A binder to this site on an ABM domain-containing protein from Pseudomonas had two kinds of chemistry to satisfy. Helices offered greasy leucine and phenylalanine side chains, while the adjoining strands mixed hydrophobic groups with polar ones and exposed backbone, which is costly to bury without a hydrogen-bond partner.

Target sequence: MAIRRPLEHQLLIQSRPGHEAALAELLDRLISAAHQLPGCQSYEVQLPATTSDVWRLRGRWADSASLEAYLELPEQHLLGEIFERHALSLQACIDEAPSLGHTYREAS

Starting nanobody (VHH): QVQLQESGGGLVQAGGSLRLSCVASGRSIEDMQVVWFRQAPGKERKFVAAILALSKIYAESVKGRFTISRDNAKNTVHLQMNSLKPEDTAVYYCHSRDIYTGPEYWGKGTQVTVSS

All structures and outcomes here were computed, and none was measured. Residues are numbered sequentially along each chain, without an antibody numbering scheme.

In the starting model, binder V35, F37 and F47 gathered around F83 on a target helix, and CDR2 covered target L71, L79, L90 and I94. Binder Q33, D98 and I99 met the target strand running from Q91 to C93. Each round mutated the incumbent, the best design up to that point.

## Round 1: D98->S

The predicted binding verdict on D98->S was much worse. In CDR3, D98 had hydrogen-bonded to target Q91 through its backbone, and the serine variant had no reliable pose. Serine keeps that backbone, so the aspartate side chain may have helped to position the loop. The starting design stayed.

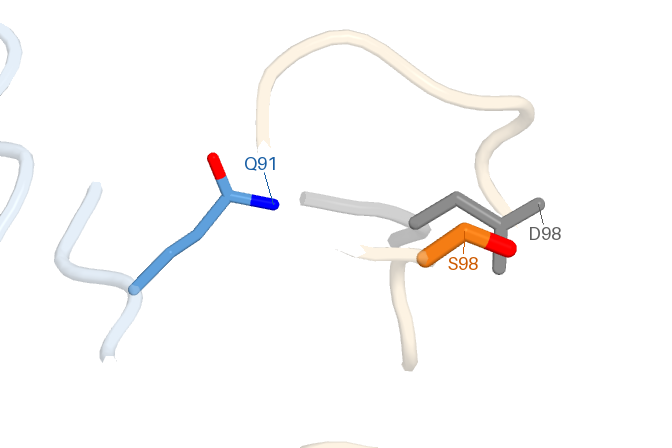
D98->S near target Q91, overlaid on the earlier pose, with the old side chain gray, the new one orange and target residues blue. The close-ups each come from a single predicted structure, whose polar contacts are dashed; only those that persist from model to model count as bonds in the text.

## Round 2: D98->Y and I99->F

D98->Y with I99->F probably made a far worse binder. The backbone bond from D98 to target Q91 and the packing of I99 on target Q91 and C93 gave way to an uncertain pose. Adjacent aromatic rings may have crowded the strand, though neither could be blamed alone. Both were dropped.

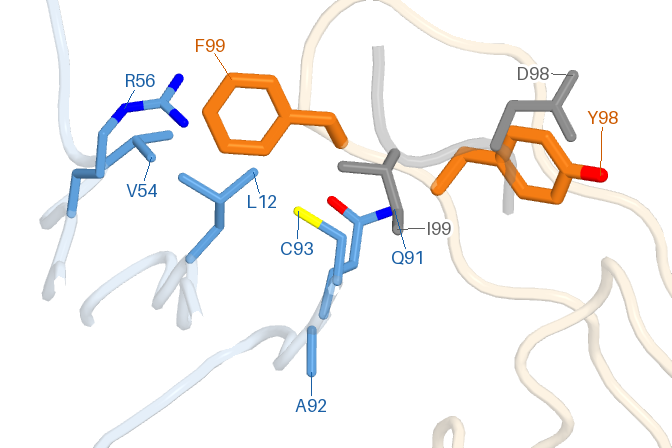
D98->Y and I99->F overlaid on the earlier pose, near target L12, V54, R56 and Q91 to C93.

## Round 3: Q33->N

The model said Q33->N strengthened the interface. In CDR1, glutamine had touched target Q91 and A92 and hydrogen-bonded to the A92 backbone. Asparagine kept the bond and the A92 packing, while binder A53 gained contact with target A92 and binder R97 with target Q91. The shorter amide plausibly let the surfaces sit closer. This variant became the incumbent.

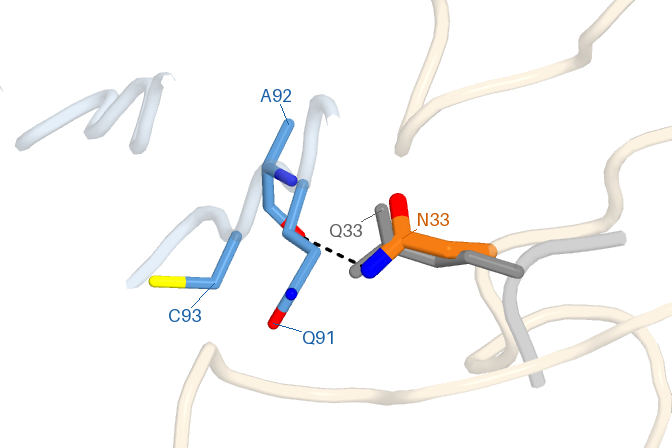
Q33->N beside target Q91, A92 and C93.

## Round 4: R97->Y and Y100->L

With R97->Y and Y100->L introduced, the prediction was improvement. Position 97 moved from target Q91 to pack on S89, and position 100 traded a backbone bond to target Q91 for packing on L12. Binder D98 gained a side-chain hydrogen bond to target Q91, and binder I99 reached target V54 and S89. CDR3 seemed to have settled more snugly over the strands. Both mutations were carried forward, with the credit shared.

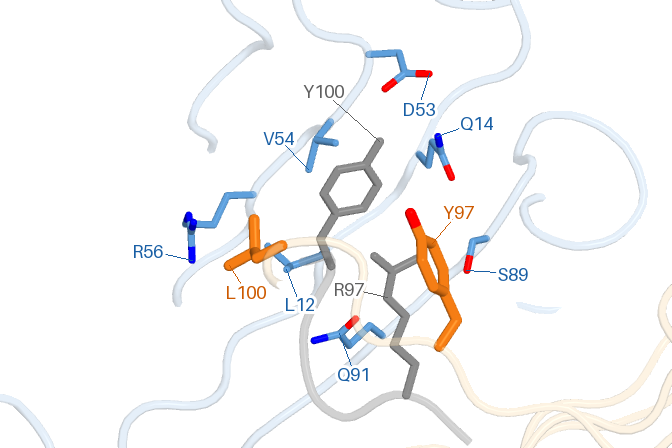
R97->Y and Y100->L near target L12, Q14, V54, S89 and Q91.

## Round 5: D98->N

For D98->N, the computed verdict was weaker binding. Aspartate had hydrogen-bonded to target Q91, but asparagine only grazed it, and binder I99 lost target S89 and L90. Since the two side chains are nearly the same shape, the carboxylate's charge or its ability to accept bonds probably mattered. D98 stayed.

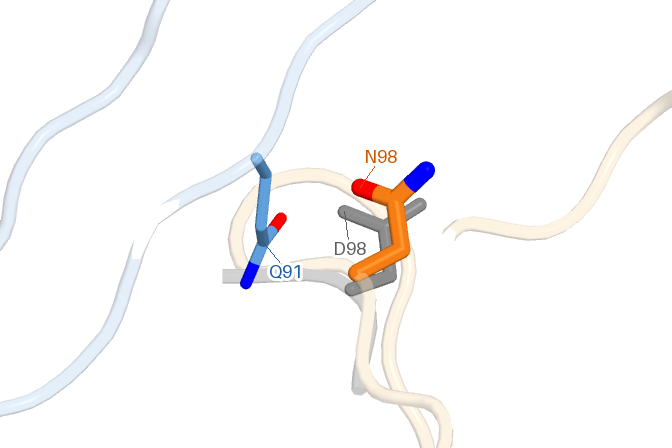
D98->N beside target Q91.

## Round 6: N33->Y

N33->Y was expected to give a far poorer binder. Asparagine had rested on target Q91 and bonded to the backbone of A92, whereas tyrosine left no dependable pose. A large ring probably could not fit where the small amide had. N33 was retained.

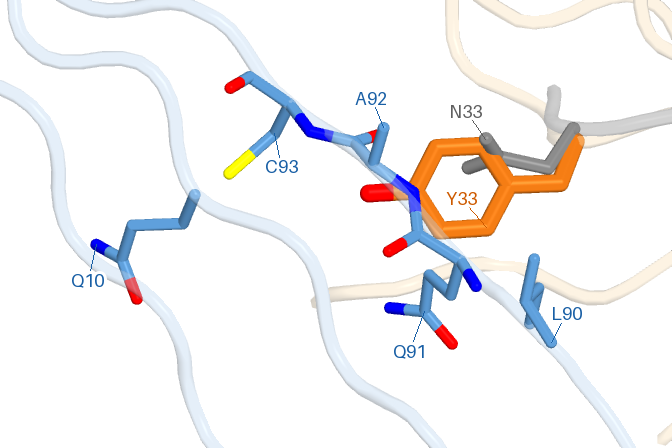
N33->Y overlaid on the earlier pose, near target Q10 and L90 to C93.

## Round 7: S28->A

In the model, S28->A left binding about the same. Neither residue at this CDR1 position made lasting contact with the target, so removing the hydroxyl presumably cost and gained little. The incumbent stood.

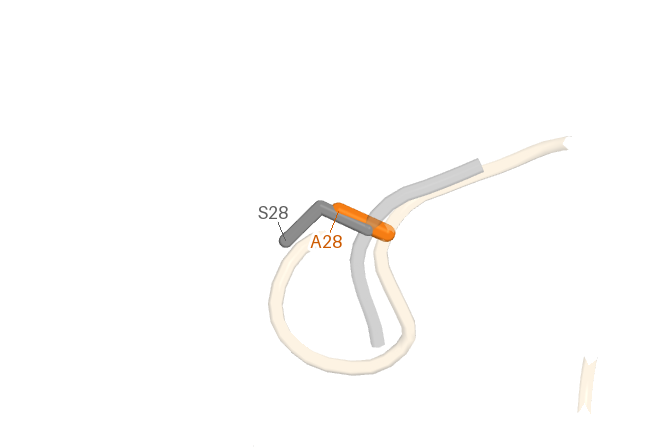
S28->A, with no target residue close enough to be drawn.

## Round 8: S55->V and Y97->H

Introducing S55->V and Y97->H impaired predicted binding. In CDR2, serine had skimmed target H9 and L71, and valine packed on L71. Histidine replaced the tyrosine's packing on target S89 with a hydrogen bond, and binder I57 reached target F83, but binder D98 lost its bond to target Q91. The new contacts apparently did not repay what was given up, and the pair was discarded.

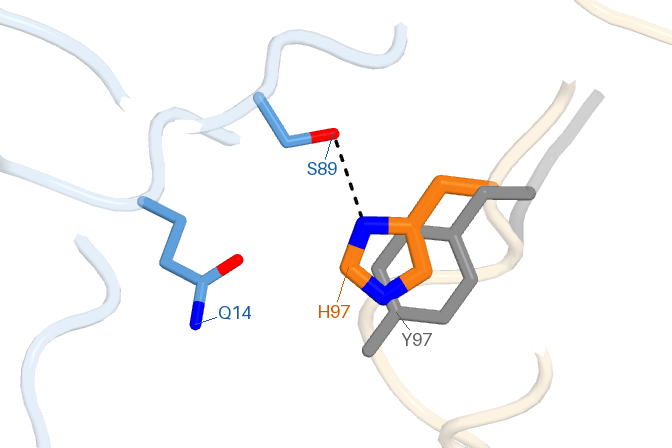
Y97->H near target Q14 and S89.

## Round 9: S55->T and I57->V

The predicted verdict on S55->T with I57->V was steady. Threonine brushed target Q76 and L79 in addition to H9 and L71, but engaged none firmly. Valine packed on target L79 as isoleucine had, suggesting that either branched hydrophobe could serve there. Neither mutation was adopted.

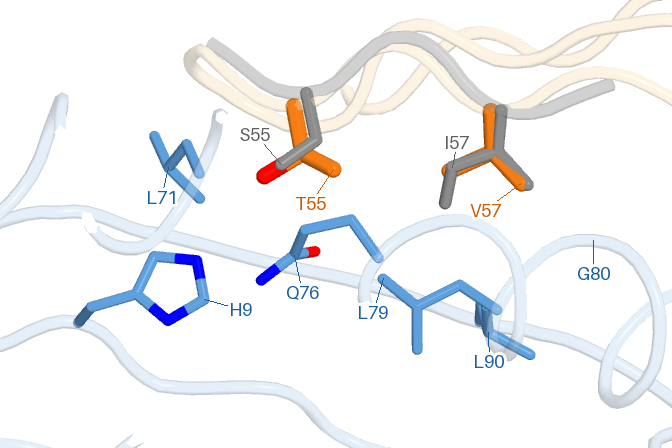
S55->T and I57->V near target H9, L71, Q76 and L79.

## Round 10: I57->V and Y97->I

I57->V with Y97->I was probably a neutral change for predicted binding. Valine again held target L79, while isoleucine only skimmed target S89 and Q91 where tyrosine had packed on S89. The bond from binder D98 to target Q91 vanished as well, so its loss alone seemed insufficient to explain round 8. The incumbent was unchanged.

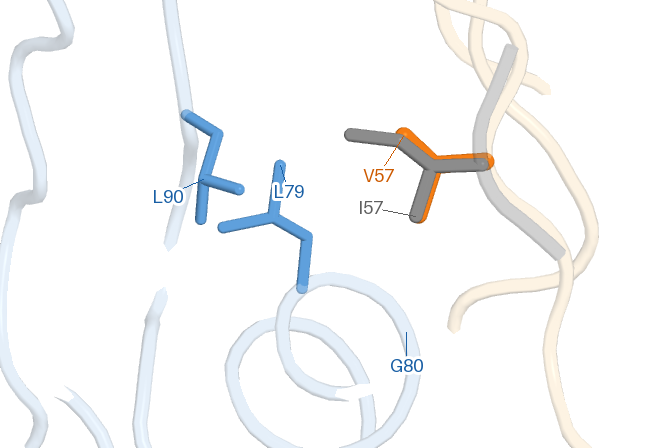
I57->V near target L79, G80 and L90.

## Round 11: A53->F and Y58->M

The model said A53->F with Y58->M weakened the interface. In CDR2, alanine had packed on target A92 and I94, whereas phenylalanine met A92 and C93. Position 58 hardly touched target G80 either way. Binder L52 gained target Q91, but binder D98 lost its bond to that residue and binder I99 lost target S89 and L90. The ring may have shifted the binder along the strand. Both were rejected.

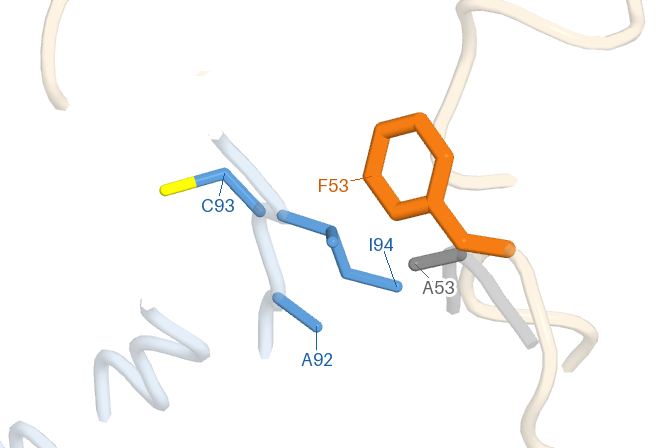
A53->F beside target A92, C93 and I94.

## Round 12: A50->Y and D98->H

With A50->Y and D98->H, the forecast was severe impairment. A50 in CDR2 had sat just within reach of target F83, and D98 had bonded to target Q91, but the variant could not be placed with confidence. Crowding by tyrosine, loss of the carboxylate or both could have been responsible. Neither was kept.

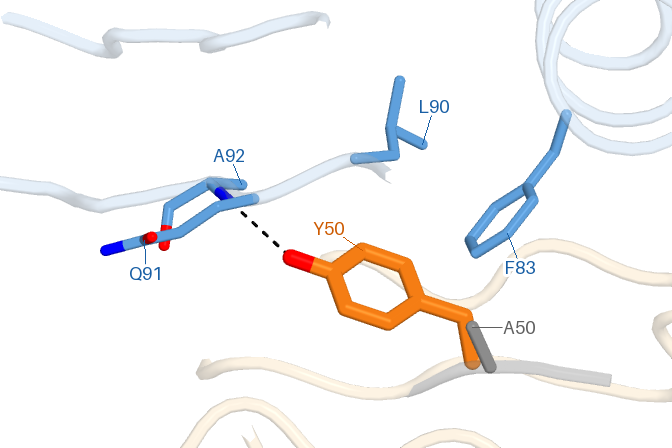
A50->Y near target F83, L90, Q91 and A92.

## Round 13: I57->F and A59->Y

Computed binding was far worse after I57->F and A59->Y. I57 had packed on target L79 and A59 had lightly touched target E84, and the aromatic pair yielded no trustworthy pose. This end of CDR2 probably had too little room for both rings against the helix. The incumbent held.

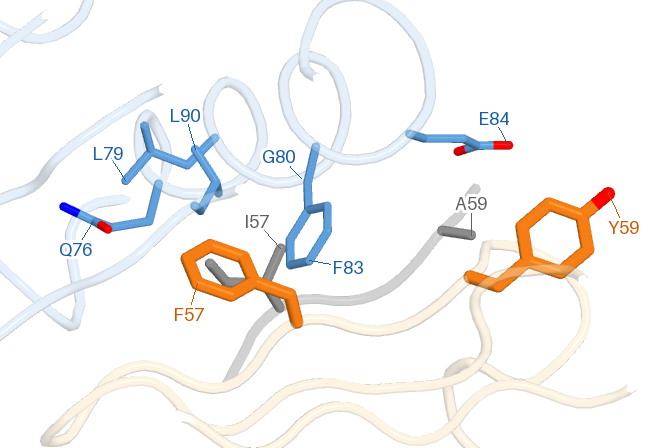
I57->F and A59->Y near target Q76, L79, G80, F83 and E84.

## Round 14: N33->A and Y58->D

N33->A with Y58->D made what was predicted to be a much poorer binder. The pose changed, and position 33 left target Q91 and A92 for A24 and E25. Position 58 lost its faint contact with target G80. Alanine cannot make the amide's bond to the strand, which may have released the binder, although the added charge could have contributed. The pair was dropped.

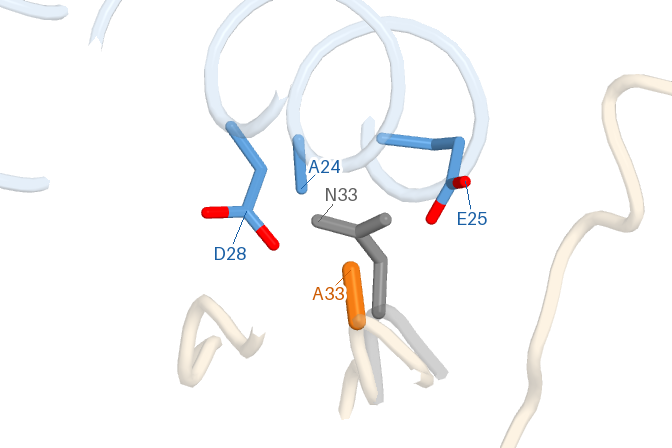
N33->A near target A24, E25 and D28, with the old binder laid onto the new pose.

## Round 15: L52->N and Y58->R

According to the model, L52->N with Y58->R greatly weakened binding. In CDR2, leucine had packed on target L90, whereas asparagine touched target A92 and bonded to its backbone, and binder A53 lost its A92 contact. Position 58 still only grazed target G80. A new hydrogen bond was probably poor payment for hydrophobic packing, though the arginine's part was not separated. Both were discarded.

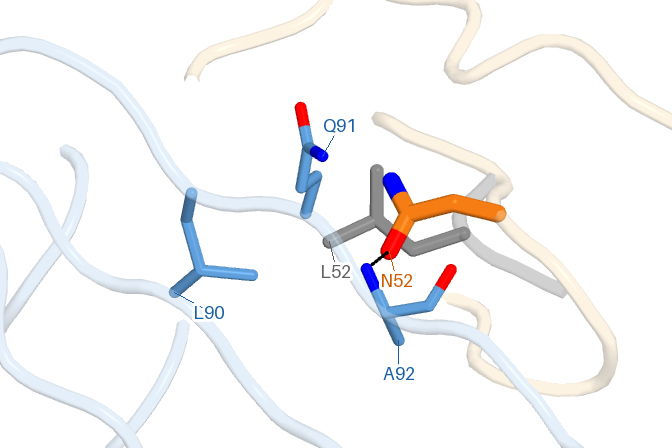
L52->N beside target L90, Q91 and A92.

## Round 16: D98->L

When D98->L was introduced, predicted binding fell. Leucine could not replace the side-chain bond to target Q91 and made no lasting contact. Binder Y97 and the L100 backbone picked up target Q91, but binder N33 lost it, and binder I99 lost target L12 and V54. As with serine and asparagine, removing the carboxylate seemed to unsettle the loop. D98 remained.

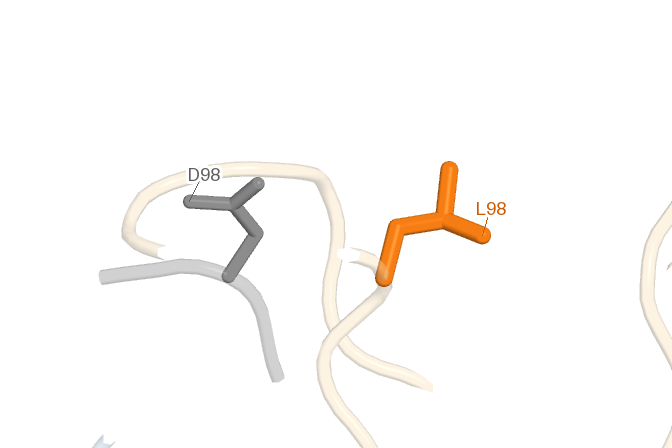
D98->L, with the old binder laid onto the new pose and no target residue near enough to draw.

## Round 17: S55->T and D98->Y

The modelled verdict on S55->T with D98->Y was far worse. Threonine again brushed target H9, L71, Q76 and L79. Tyrosine only grazed target Q91 where aspartate had bonded, although binder L100 gained target V54. Because threonine had been tolerated in round 9, D98->Y was the likelier cause. Neither was adopted.

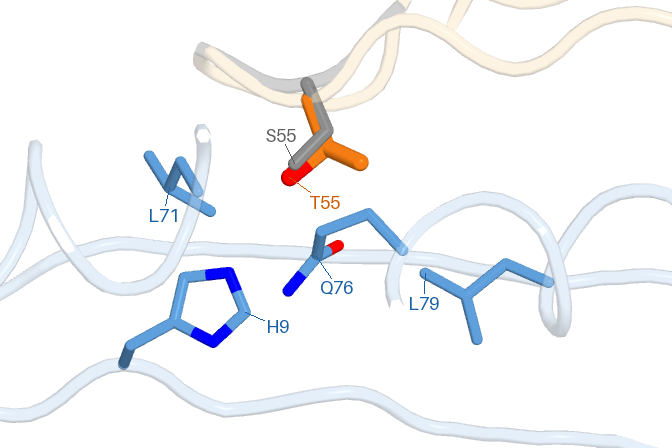
S55->T near target H9, L71, Q76 and L79.

## Round 18: L52->W and A53->L

L52->W with A53->L probably gave a much weaker binder. Tryptophan spread from target L90 onto Q91 and A92, while leucine kept target I94 but lost A92. Binder Y97 gained packing and a hydrogen bond at target L90, yet the bonds from binder N33 to target A92 and binder D98 to target Q91 both broke. The extra bulk likely pushed these polar partners apart, and the incumbent stood.

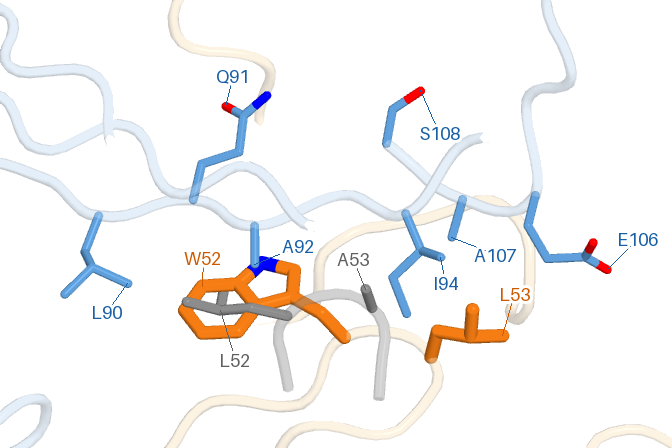
L52->W and A53->L near target L90, Q91, A92 and I94.

## Round 19: S55->H and P103->D

The model said S55->H with P103->D strengthened the interface. Where serine had skimmed target H9 and L71, histidine hydrogen-bonded to target H9 and Q76 and packed on H9, Y70, L71 and L79. Binder F37 lost target F83, and position 103 in CDR3 had no lasting contact before or after. A ring that both packs and bonds plausibly suited this mixed pocket better than valine or threonine, although histidine was never tested alone. Both mutations were kept.

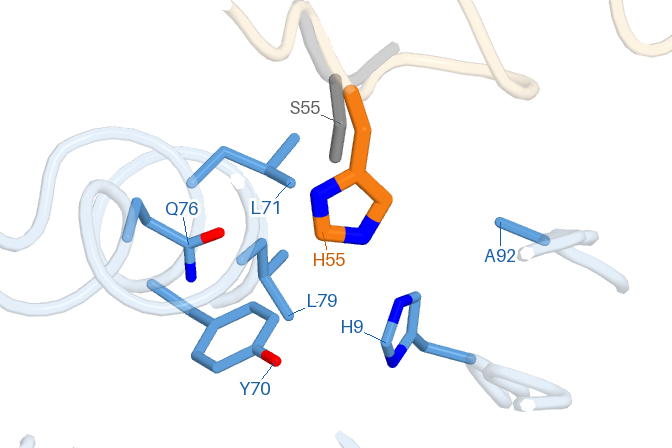
S55->H among target H9, Y70, L71, Q76 and L79.

## What the predictions favored

The best design overall carried Q33->N, S55->H, R97->Y, Y100->L and P103->D. It had a confidently modelled interface and was predicted to bind far better than the start.

Final sequence: QVQLQESGGGLVQAGGSLRLSCVASGRSIEDMNVVWFRQAPGKERKFVAAILALHKIYAESVKGRFTISRDNAKNTVHLQMNSLKPEDTAVYYCHSYDILTGDEYWGKGTQVTVSS

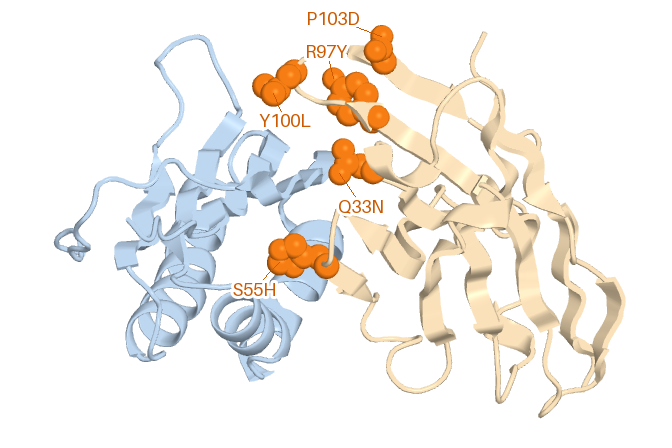
The final complex, with the target pale blue, the binder pale orange and the side chains that differ from the start as orange spheres.

Along the target strand, the predictions favored compact polar side chains: binder N33 for the backbone of target A92, and binder D98 for target Q91. Beside them, binder I99 and L100 supplied aliphatic cover around target L12, while binder Y97 rested on target S89.

In CDR2, they favored leucines at 52 and 54 against target L90, L71 and I94, a small alanine at 53, and isoleucine or valine at 57 against target L79. Histidine at 55 appeared to suit the partly polar pocket by target H9 and Q76. Binder V35 and F47 covered target F83, and the backbone of binder E60 bonded to target E84, though these positions were never varied.

The predictions argued against replacing binder D98, removing the amide at 33 or making 52 polar. Variants with added bulk at 50, 52, 53, 57 or 59 also fared badly, though always as paired mutations. New contacts tended to be favored when they filled available room and left the pairing along the target strand undisturbed.